# Shaping a nanobody against a bacterial HIT protein

The target, a bacterial HIT domain-containing protein: MDCIFCKIIANEIPSTKVFDSERLIVIEDISAQAPTHLLVIPKKHYDSILDCDDDLFMTEAIAAARELSKKYKVDEKGFRLVINTNEEGGQTVFHLHMHIIGGRQLTGQMG

The starting nanobody (VHH): QVQLVETGGGLVQPGGSLRLSCAASGFTGPALLQGWARQVPGKGLEWVSYILLNGEKRYQSSVKGRFTISRDNAKSTVYLQMNSLKPEDTAVYYCARLDIGYDDDGSIEYKLYWGQGTQVTVSS

Co-folded model of the target and the binder:
Amino acid sequence: MDCIFCKIIANEIPSTKVFDSERLIVIEDISAQAPTHLLVIPKKHYDSILDCDDDLFMTEAIAAARELSKKYKVDEKGFRLVINTNEEGGQTVFHLHMHIIGGRQLTGQMG
Amino acid sequence: QVQLVETGGGLVQPGGSLRLSCAASGFTGPALLQGWARQVPGKGLEWVSYILLNGEKRYQSSVKGRFTISRDNAKSTVYLQMNSLKPEDTAVYYCARLDIGYDDDGSIEYKLYWGQGTQVTVSS
């Protein structure tokens, strides 16, 4: 099965990478839903958060999100972190990723 | 049935210019990404420049300021204007297009399409 995020990590599909470490990358979403829409992606393929056995990934992902929120100037006005899991959770790409969404007023409605 | 066809490659001296064209046919709707990658002798494939659906353009650092990507949607054609060419720009240049599609069960499928390639040789 072809995984678009694995291909991005392997540089087979181009991306705008804004953070790069041994464990994860952060890229701009090419179909952004907000003025700031970033994807935090582990370099190791996990289908979802349910399959992720690397506790350090979430630690590093949250640290990267805090740093990038300041760089993108969404730290004071606000942003949202989202991990969609499985079909009813809205996951459409089955490689674990966390969204960072901000730069506009977000609705308070969930789901 | 879908097709990407590159033209405009050739032999040019250092400092020269070439304009590559990529004509698309058979596609329905806009691409998520359209652009150019190159296969440099002795190296793997590397991305050169691309245009996103929203019109934003990206360039590899080694070509920024020398290459300009553009798109003519009426002609379904993407162009790469290559100026101030250097010997290290010698490569086979491939046009590429990334589409989003849906399988019969509604799951998302990303499809990357390639042209046949056009040779660019920069040599004195």
């Amino acid at each position: 099965m072809d995984c678009i995020f694995c291909k991005i990590i392997a540089n087979e599909i181009p991306s705008t990478k804004v953070f790069d470490s041994e464990r994860l990358i952060v890229i701009e979403d090419i179909s952004a839903q907000a003025p700031t829409h970033l994807l935090v992606i582990p370099k190791k393929h996990y289908d979802s958060i349910l399959d992720c056995d690397d506790d350090l990934f979430m630690t590093e992902a949250i640290a990267a999100a805090r740093e990038l929120s300041k760089k993108y100037k969404v730290d004071e006005k606000g942003f949202r972190l989202v991990i969609n899991t499985n079909e009813e959770g809205g996951q459409t790409v089955f490689h674990l990723h966390m969204h960072i969404i901000g730069g506009r007023q977000l609705t308070g409605q969930m789901g | 049935q879908v097709q990407l066809v590159e033209t405009g490659g050739g032999l040019v001296q250092p400092g020269g210019s070439l304009r590559l064209s990529c004509a698309a046919s058979g596609f329905t709707g806009p691409a998520l990404l359209q652009g150019w990658a190159r296969q440099v002798p002795g190296k793997g494939l590397e991305w050169v420049s691309y245009i996103l659906l929203n019109g934003e353009k990206r360039y590899q650092s080694s070509v920024k300021g020398r290459f300009t990507i553009s798109r003519d949607n009426a002609k379904s054609t993407v162009y790469l204007q290559m100026n101030s060419l250097k010997p290290e720009d010698t490569a086979v240049y491939y046009c590429a297009r990334l589409d989003i599609g849906y399988d019969d069960d509604g799951s998302i499928e990303y499809k990357l399409y390639w042209g046949q390639g056009t040779q660019v040789t920069v040599s004195s």

The site lay mostly on the target's loops. It took in M1 and the helix residue I4, the stretch from N11 to T16, the strand residue E28 with nearby I30 and S31, and the helix residue E87 with the loop of T92, V93 and F94.

All structures and outcomes here came from computation, not experiment. Each round made one or more swaps in the baseline, the best design so far, beginning with a nanobody that could not be placed reliably on the target. Numbering runs sequentially along each chain, not by an antibody scheme, and CDR1, CDR2 and CDR3 are the binder's variable loops.

## Across the binder's loops

Round 1 made I108L and Y110F in CDR3, reshaping a hydrophobic side chain and removing a ring hydroxyl. Neither old residue had contacts that could be assigned. The variant ranked lower than the baseline. Its placement was also uncertain, leaving the drop unexplained.

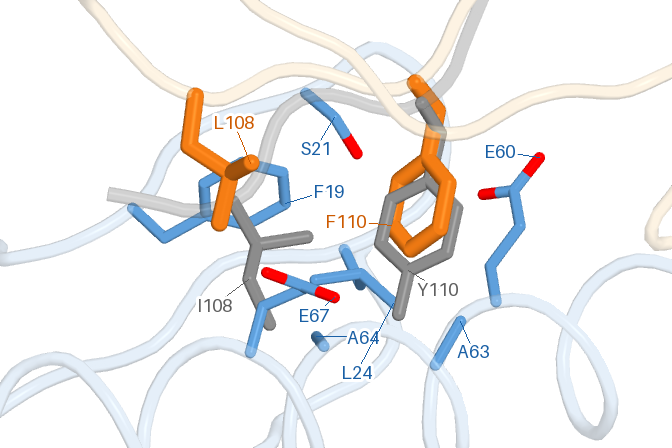
I108L and Y110F near target F19, S21 and E60, with the old binder laid onto the new pose, old side chains gray, new ones orange and target residues blue. Only one of the repeated predictions is pictured each time, with dashes for its possible hydrogen bonds; the text counts only contacts that most of the models share.

Round 2 paired Y110F with Q34M, which traded a polar amide in CDR1 for a greasy thioether. This pair ranked lower too. No dependable binding mode emerged, and neither swap could be blamed individually.

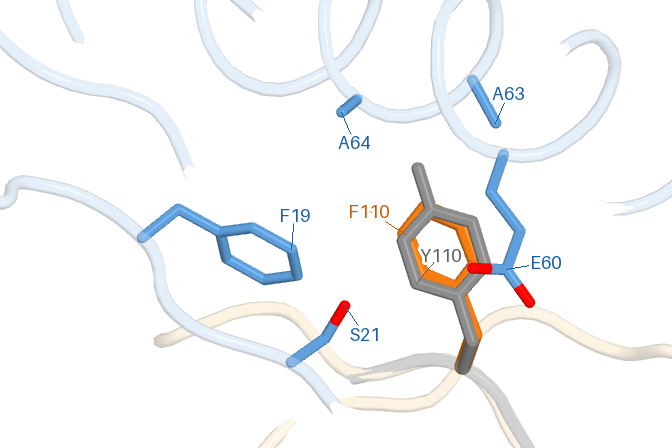
Y110F near target F19, S21 and E60, with the old binder overlaid on the new pose.

In round 3, L33I moved a side-chain branch in CDR1 and R58G removed a charged side chain from CDR2. The result ranked below the baseline, still without a trustworthy position. Lost charge or added backbone flexibility may have contributed.

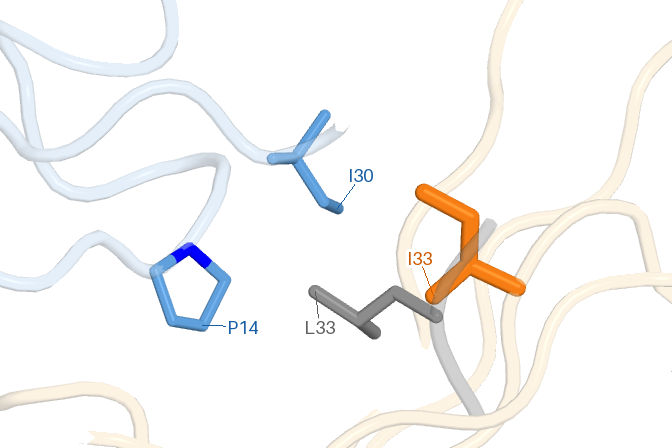
L33I with target P14 and I30.

Round 4 tested R58T alone, putting a short, neutral residue in place of arginine. It ranked lower. There were no reliable contacts to inspect, but the single swap suggested that arginine's reach or charge was useful.

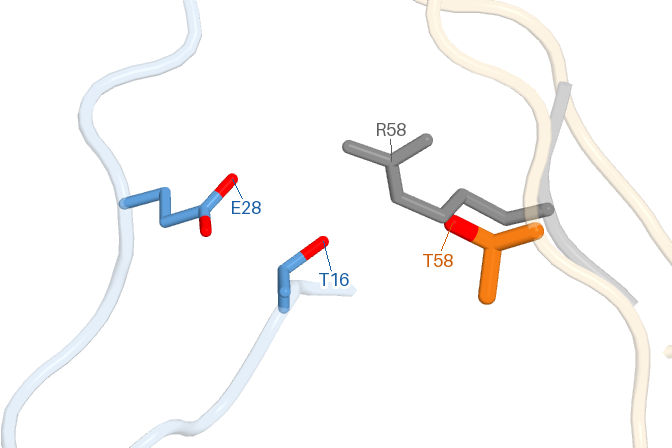
R58T with target T16 and E28.

Next door, round 5 removed another positive charge with K57T. The ranking was essentially unchanged, and the starting design remained the baseline. T57 made no lasting contact with the target, so this position seemed less demanding than its neighbor.

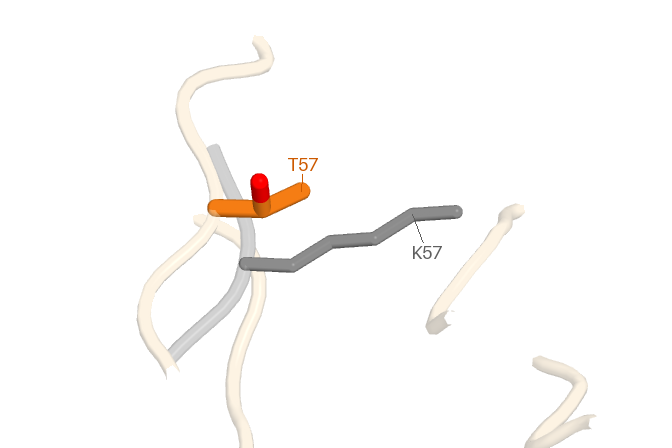
K57T, with no target residue close enough to draw.

Round 6 enlarged a CDR2 ring with Y50W and made CDR3 more polar with I108D and Y110S. Together they ranked lower. The complex stayed too uncertain to show why.

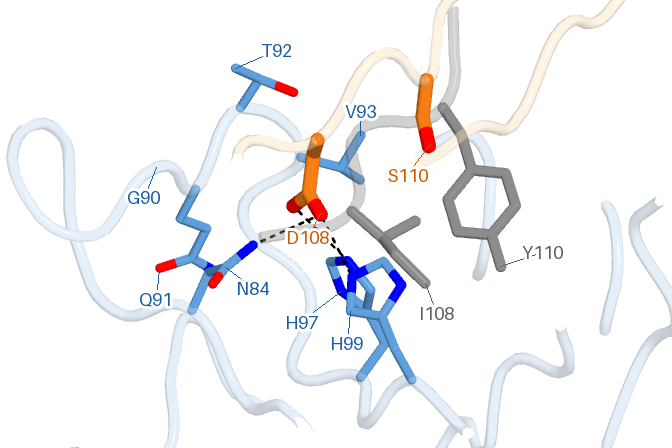
I108D and Y110S near target Q91, T92 and V93, with the old binder overlaid on the new pose.

## CDR3 and the target's T92 loop

Round 7 made S107R, I108Q and K111S, moving a positive charge along CDR3 and replacing isoleucine with an amide. The trio ranked higher and became the baseline.

The nanobody now had a well-defined predicted position. Its R107 lay against target F94, while Q108 rested on target T92 and V93 and hydrogen-bonded to T92, including backbone to backbone. S111 had no regular partner. Arginine's flat, charged end suits an aromatic ring, and backbone pairing can hold a loop in register. Either may have helped, though no swap was isolated.

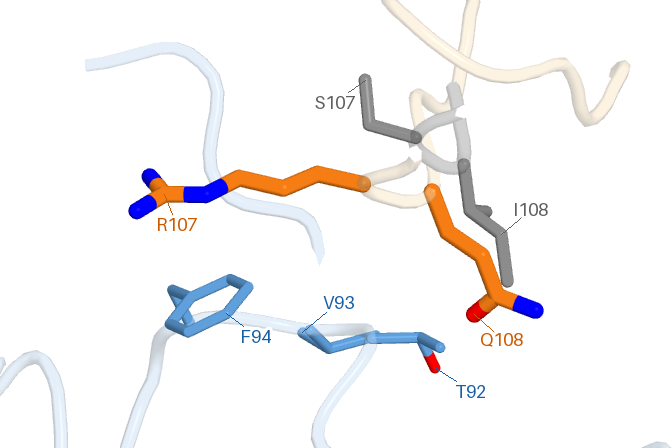
I108Q and S107R with target T92, V93 and F94.

Round 8 shortened side chains with Y50V, Q108N and Y110T. Binder Y50 had leaned on target P14, Q108 on T92 and V93, and Y110 on I4. The design ranked far lower and could no longer be placed with confidence. The smaller residues probably failed to reach or cover those surfaces.

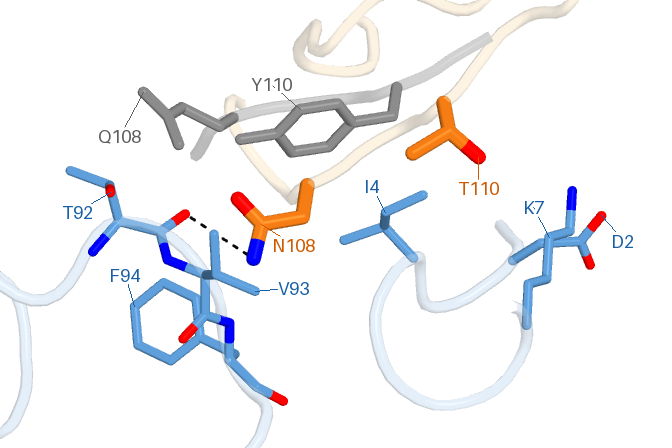
Q108N and Y110T with target I4, T92, V93 and F94.

Round 9 brought I100S to a CDR3 position with no persistent target contact. It ranked higher and was carried forward. Serine did not engage the target either, but binder Y102 now settled against target T92. The benefit was plausibly indirect, with a small polar residue letting the loop sit differently.

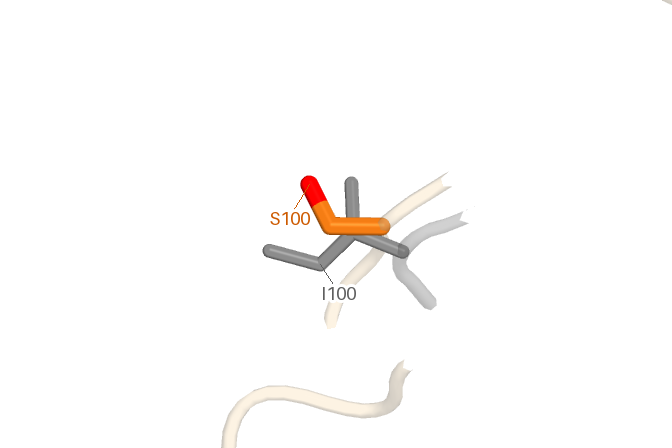
I100S, with no target residue in drawing range.

## CDR2 and the target's N-terminal patch

Round 10 combined L52S, R58Y and G106A. Binder L52 had covered target I30, R58 had formed a hydrogen bond to T16 and a salt bridge with E28, and G106 had grazed T92. This combination ranked far lower, and its placement became unreliable. Tyrosine cannot form that salt bridge and serine offers little hydrophobic surface, so both were plausible causes, though restricting the glycine could also have mattered.

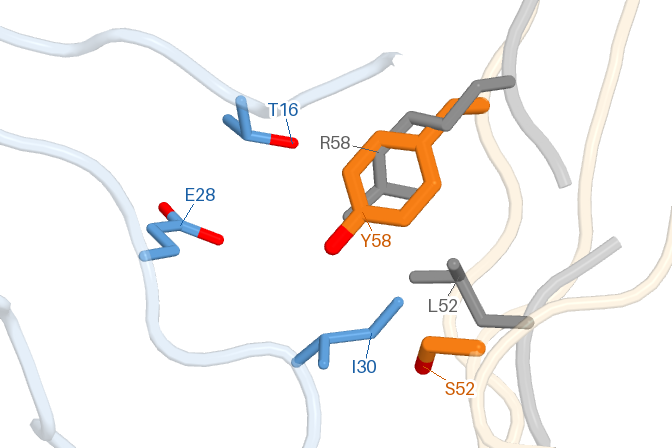
R58Y and L52S with target T16, E28 and I30.

In round 11, Y110R replaced the binder ring that lay against target M1 and I4. On its own, the swap ranked far lower. No convincing pose remained, probably because this nonpolar patch suited an aromatic face much better than a flexible side chain whose charge is costly to bury.

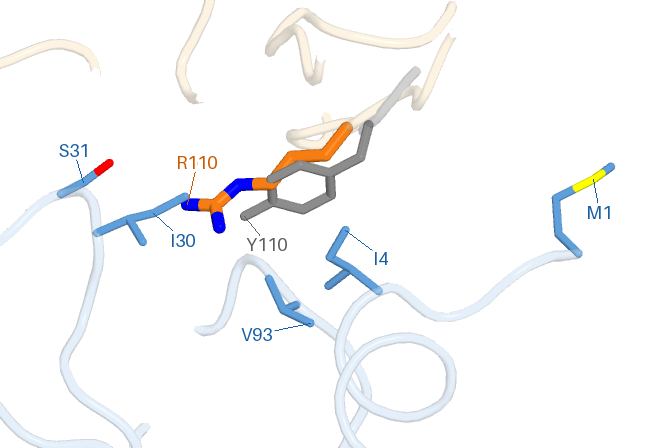
Y110R with target M1, I4, I30, S31 and V93.

Round 12 joined E56K, a charge reversal at a CDR2 residue without a stable partner, to Y110F, at the ring touching target M1 and I4. The pair ranked higher, and both swaps entered the baseline.

K56 formed a salt bridge with target E28, while F110 kept M1 and I4 and also reached V93. Better charge matching, a more hydrophobic ring or both could explain the gain. Y110F had appeared in lower-ranking designs in rounds 1 and 2, but with different companions and before the binder had a settled pose.

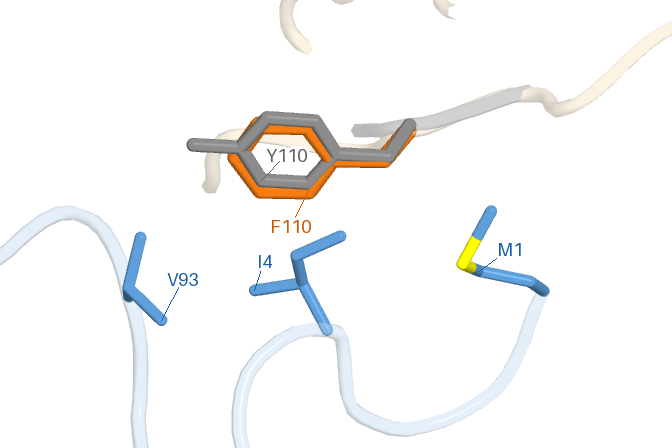
Y110F with target M1, I4 and V93.

## Along CDR3 and into CDR1

Round 13 made D105S, removing a CDR3 charge that had no consistent contact with the target. It ranked about level with the baseline and was not kept. S105 only brushed target E87, and any relief of repulsion between the acids was apparently too small to matter.

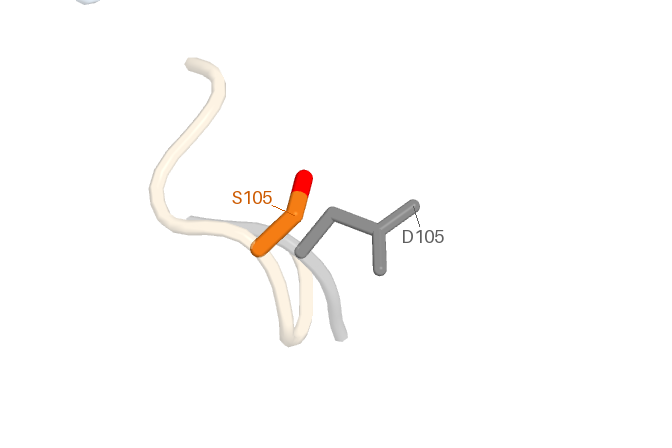
D105S, with no target residue near enough to show.

Round 14 introduced R58L, L98W and F110Y. Binder R58 had bonded with target T16 and E28, L98 had nestled against I4 and I13, and F110 had covered M1, I4 and V93. The variant ranked far lower.

The binder shifted, putting L58 on target P14, W98 on I4 and I30, and Y110 on T92. Binder L33 slid from target P14 to I13, L45 met E12, and W47 paired its backbone with that of N11. Meanwhile, binder L32 lost target I30 and Y102 lost T92. The new contacts apparently could not compensate for the old ones, with lost polar bonds and extra bulk at position 98 both possible causes of the shift.

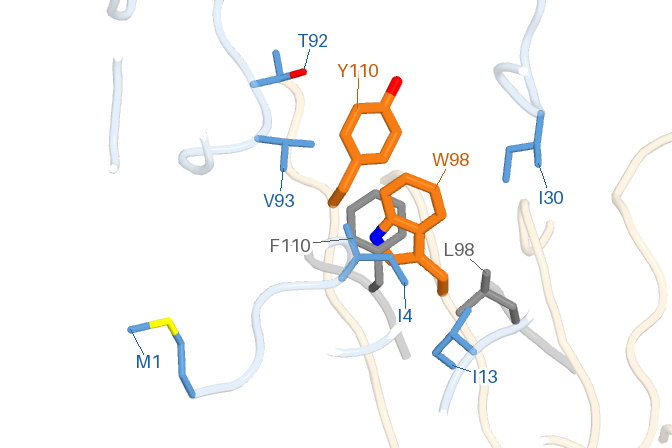
L98W and F110Y with target M1, I4, I13, I30, T92 and V93.

Round 15 added an acid to CDR1 with Q34E and took acids out of CDR3 with D104S and D105S. None of the old residues had engaged the target steadily. The ranking hardly moved, so the baseline stood. Their replacements were just as uninvolved, which likely explained the tolerance.

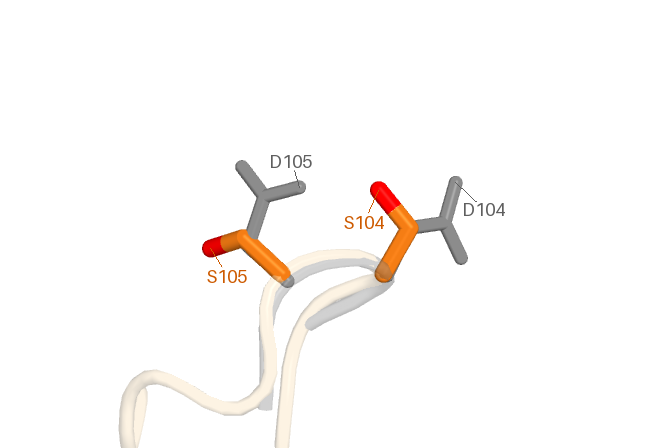
D104S and D105S, with no target residue close enough to draw.

In round 16, D105S came with G29K in CDR1, again at positions without firm target contacts. This design ranked about the same and was set aside. K29 found no partner and S105 merely skimmed target E87, so the altered charges seemed to have little to act on.

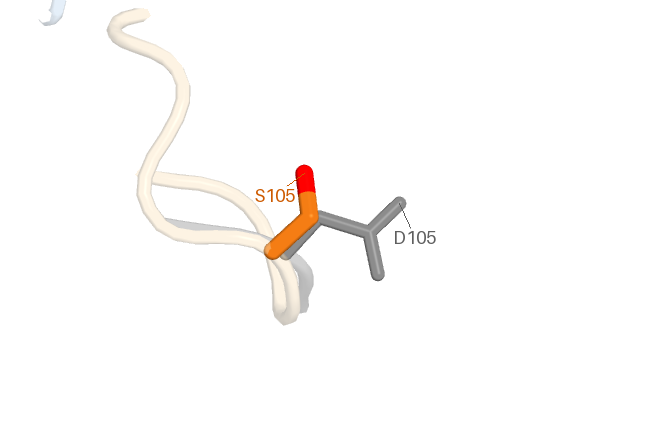
D105S, with no target residue in drawing range.

## The target's P14–T16 stretch and the surrounding loops

Round 17 made Y50N, R58T and R107A. Binder Y50 had rested on target P14, R58 had linked T16 and E28, and R107 had lain against F94. The trio ranked far lower, with no reliable placement. Trimming side chains in both CDR2 and CDR3 probably removed too much support, although their separate costs were unknown.

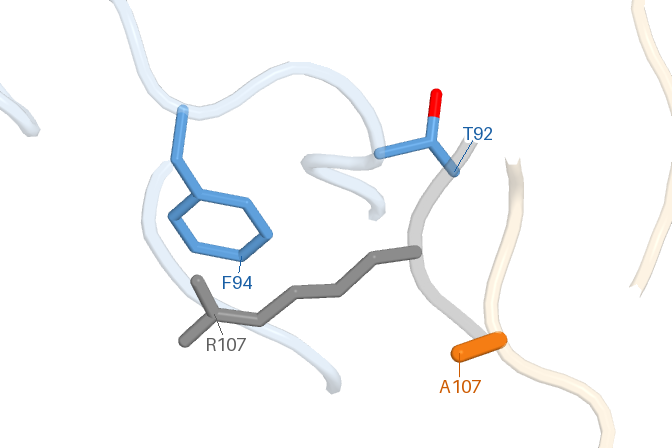
R107A with target T92 and F94, the variant overlaid on the earlier design's pose.

Round 18 made the binder more negative through Q34E, K57T and G101E, none at a residue in sustained contact with the target. The design ranked higher and became the baseline.

The new side chains had no steady target partners either. Instead, binder Y50 gained contact with target S15 and hydrogen bonds to T16, including its backbone. Binder Q108 gave up target V93 and a hydrogen bond to T92, while keeping its backbone pairing. A subtle reseating toward T16 may have helped. Q34E and K57T had each appeared in neutral rounds, but in different backgrounds, so G101E could not be given the credit.

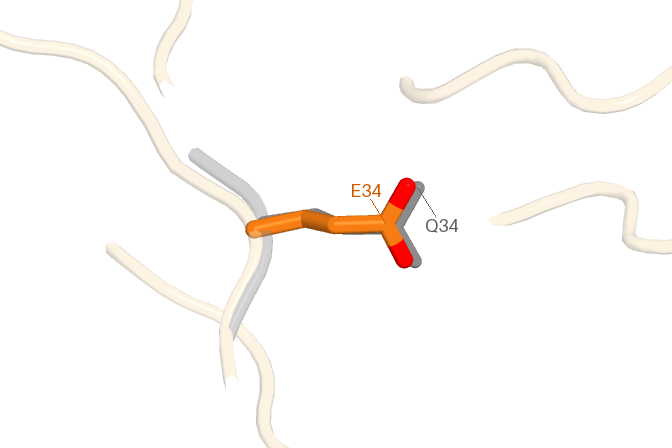
Q34E, with no target residue near enough to show.

Round 19 combined R58D, Y102L and D105G. Binder R58 had held target T16 and E28, Y102 had leaned on T92, and D105 had lightly touched E87. The variant ranked far lower. It adopted a different pose, with L102 against target Q33 and neither D58 nor G105 engaged. An acid facing target E28 would turn attraction into repulsion, a likely contributor alongside the loss of the Y102 ring.

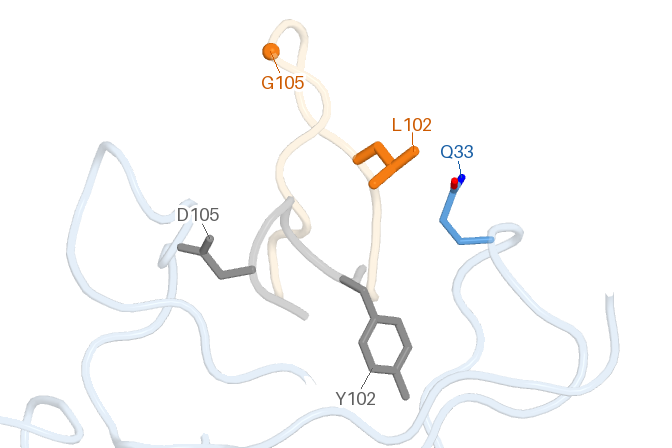
Y102L and D105G with target Q33, the old binder overlaid on the new pose.

## The whole interface

The best design came from round 18 and ranked far higher than the start, with a confidently predicted interface. It carried Q34E, E56K, K57T, I100S, G101E, S107R, I108Q, Y110F and K111S.

Its sequence: QVQLVETGGGLVQPGGSLRLSCAASGFTGPALLEGWARQVPGKGLEWVSYILLNGKTRYQSSVKGRFTISRDNAKSTVYLQMNSLKPEDTAVYYCARLDSEYDDDGRQEFSLYWGQGTQVTVSS

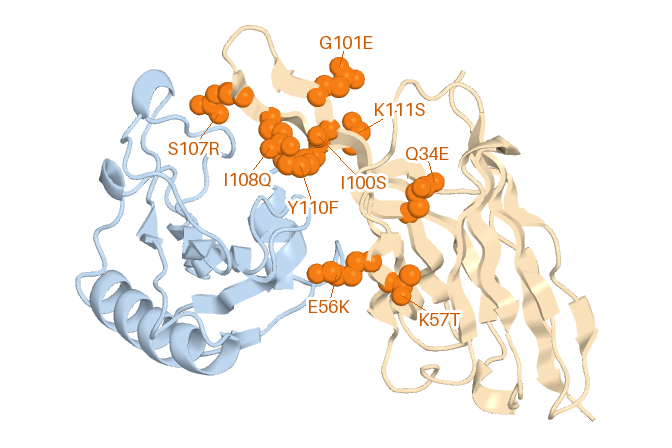
The final complex, with the target pale blue, the binder pale orange and side chains that differ from the start as orange spheres.

The predictions favored hydrophobic cover for the target's nonpolar surfaces. Binder F110 lay on target M1, I4 and V93 and paired its backbone with M1, while L98 met I4 and I13. Binder L32 and L52 covered target I30. Binder L33, W47 and Y50 gathered around target P14, with W47 also hydrogen-bonding to the E12 backbone and Y50 to T16.

Alongside these, the favored design had long polar side chains: arginine at binder position 58 for target T16 and E28, arginine at 107 for F94, and glutamine at 108, which joined Y102 against T92. Lysine at 56 suited the acidic E28, though its salt bridge was not among the final contacts. Away from the interface, serine was preferred to isoleucine at binder position 100, while swaps at 29, 104 and 105 could leave the ranking unchanged.

The clearest things to avoid were losing binder R58, since every design without it ranked lower, and trading the ring at 110 for arginine. Shrinking Y50 or L52 and enlarging L98 also looked unfavorable, though these were tested only alongside other swaps. For predicted binding, this target favored aromatic rings and leucines on its hydrophobic patches, a long positive side chain at its E28, and a CDR3 backbone paired with its T92.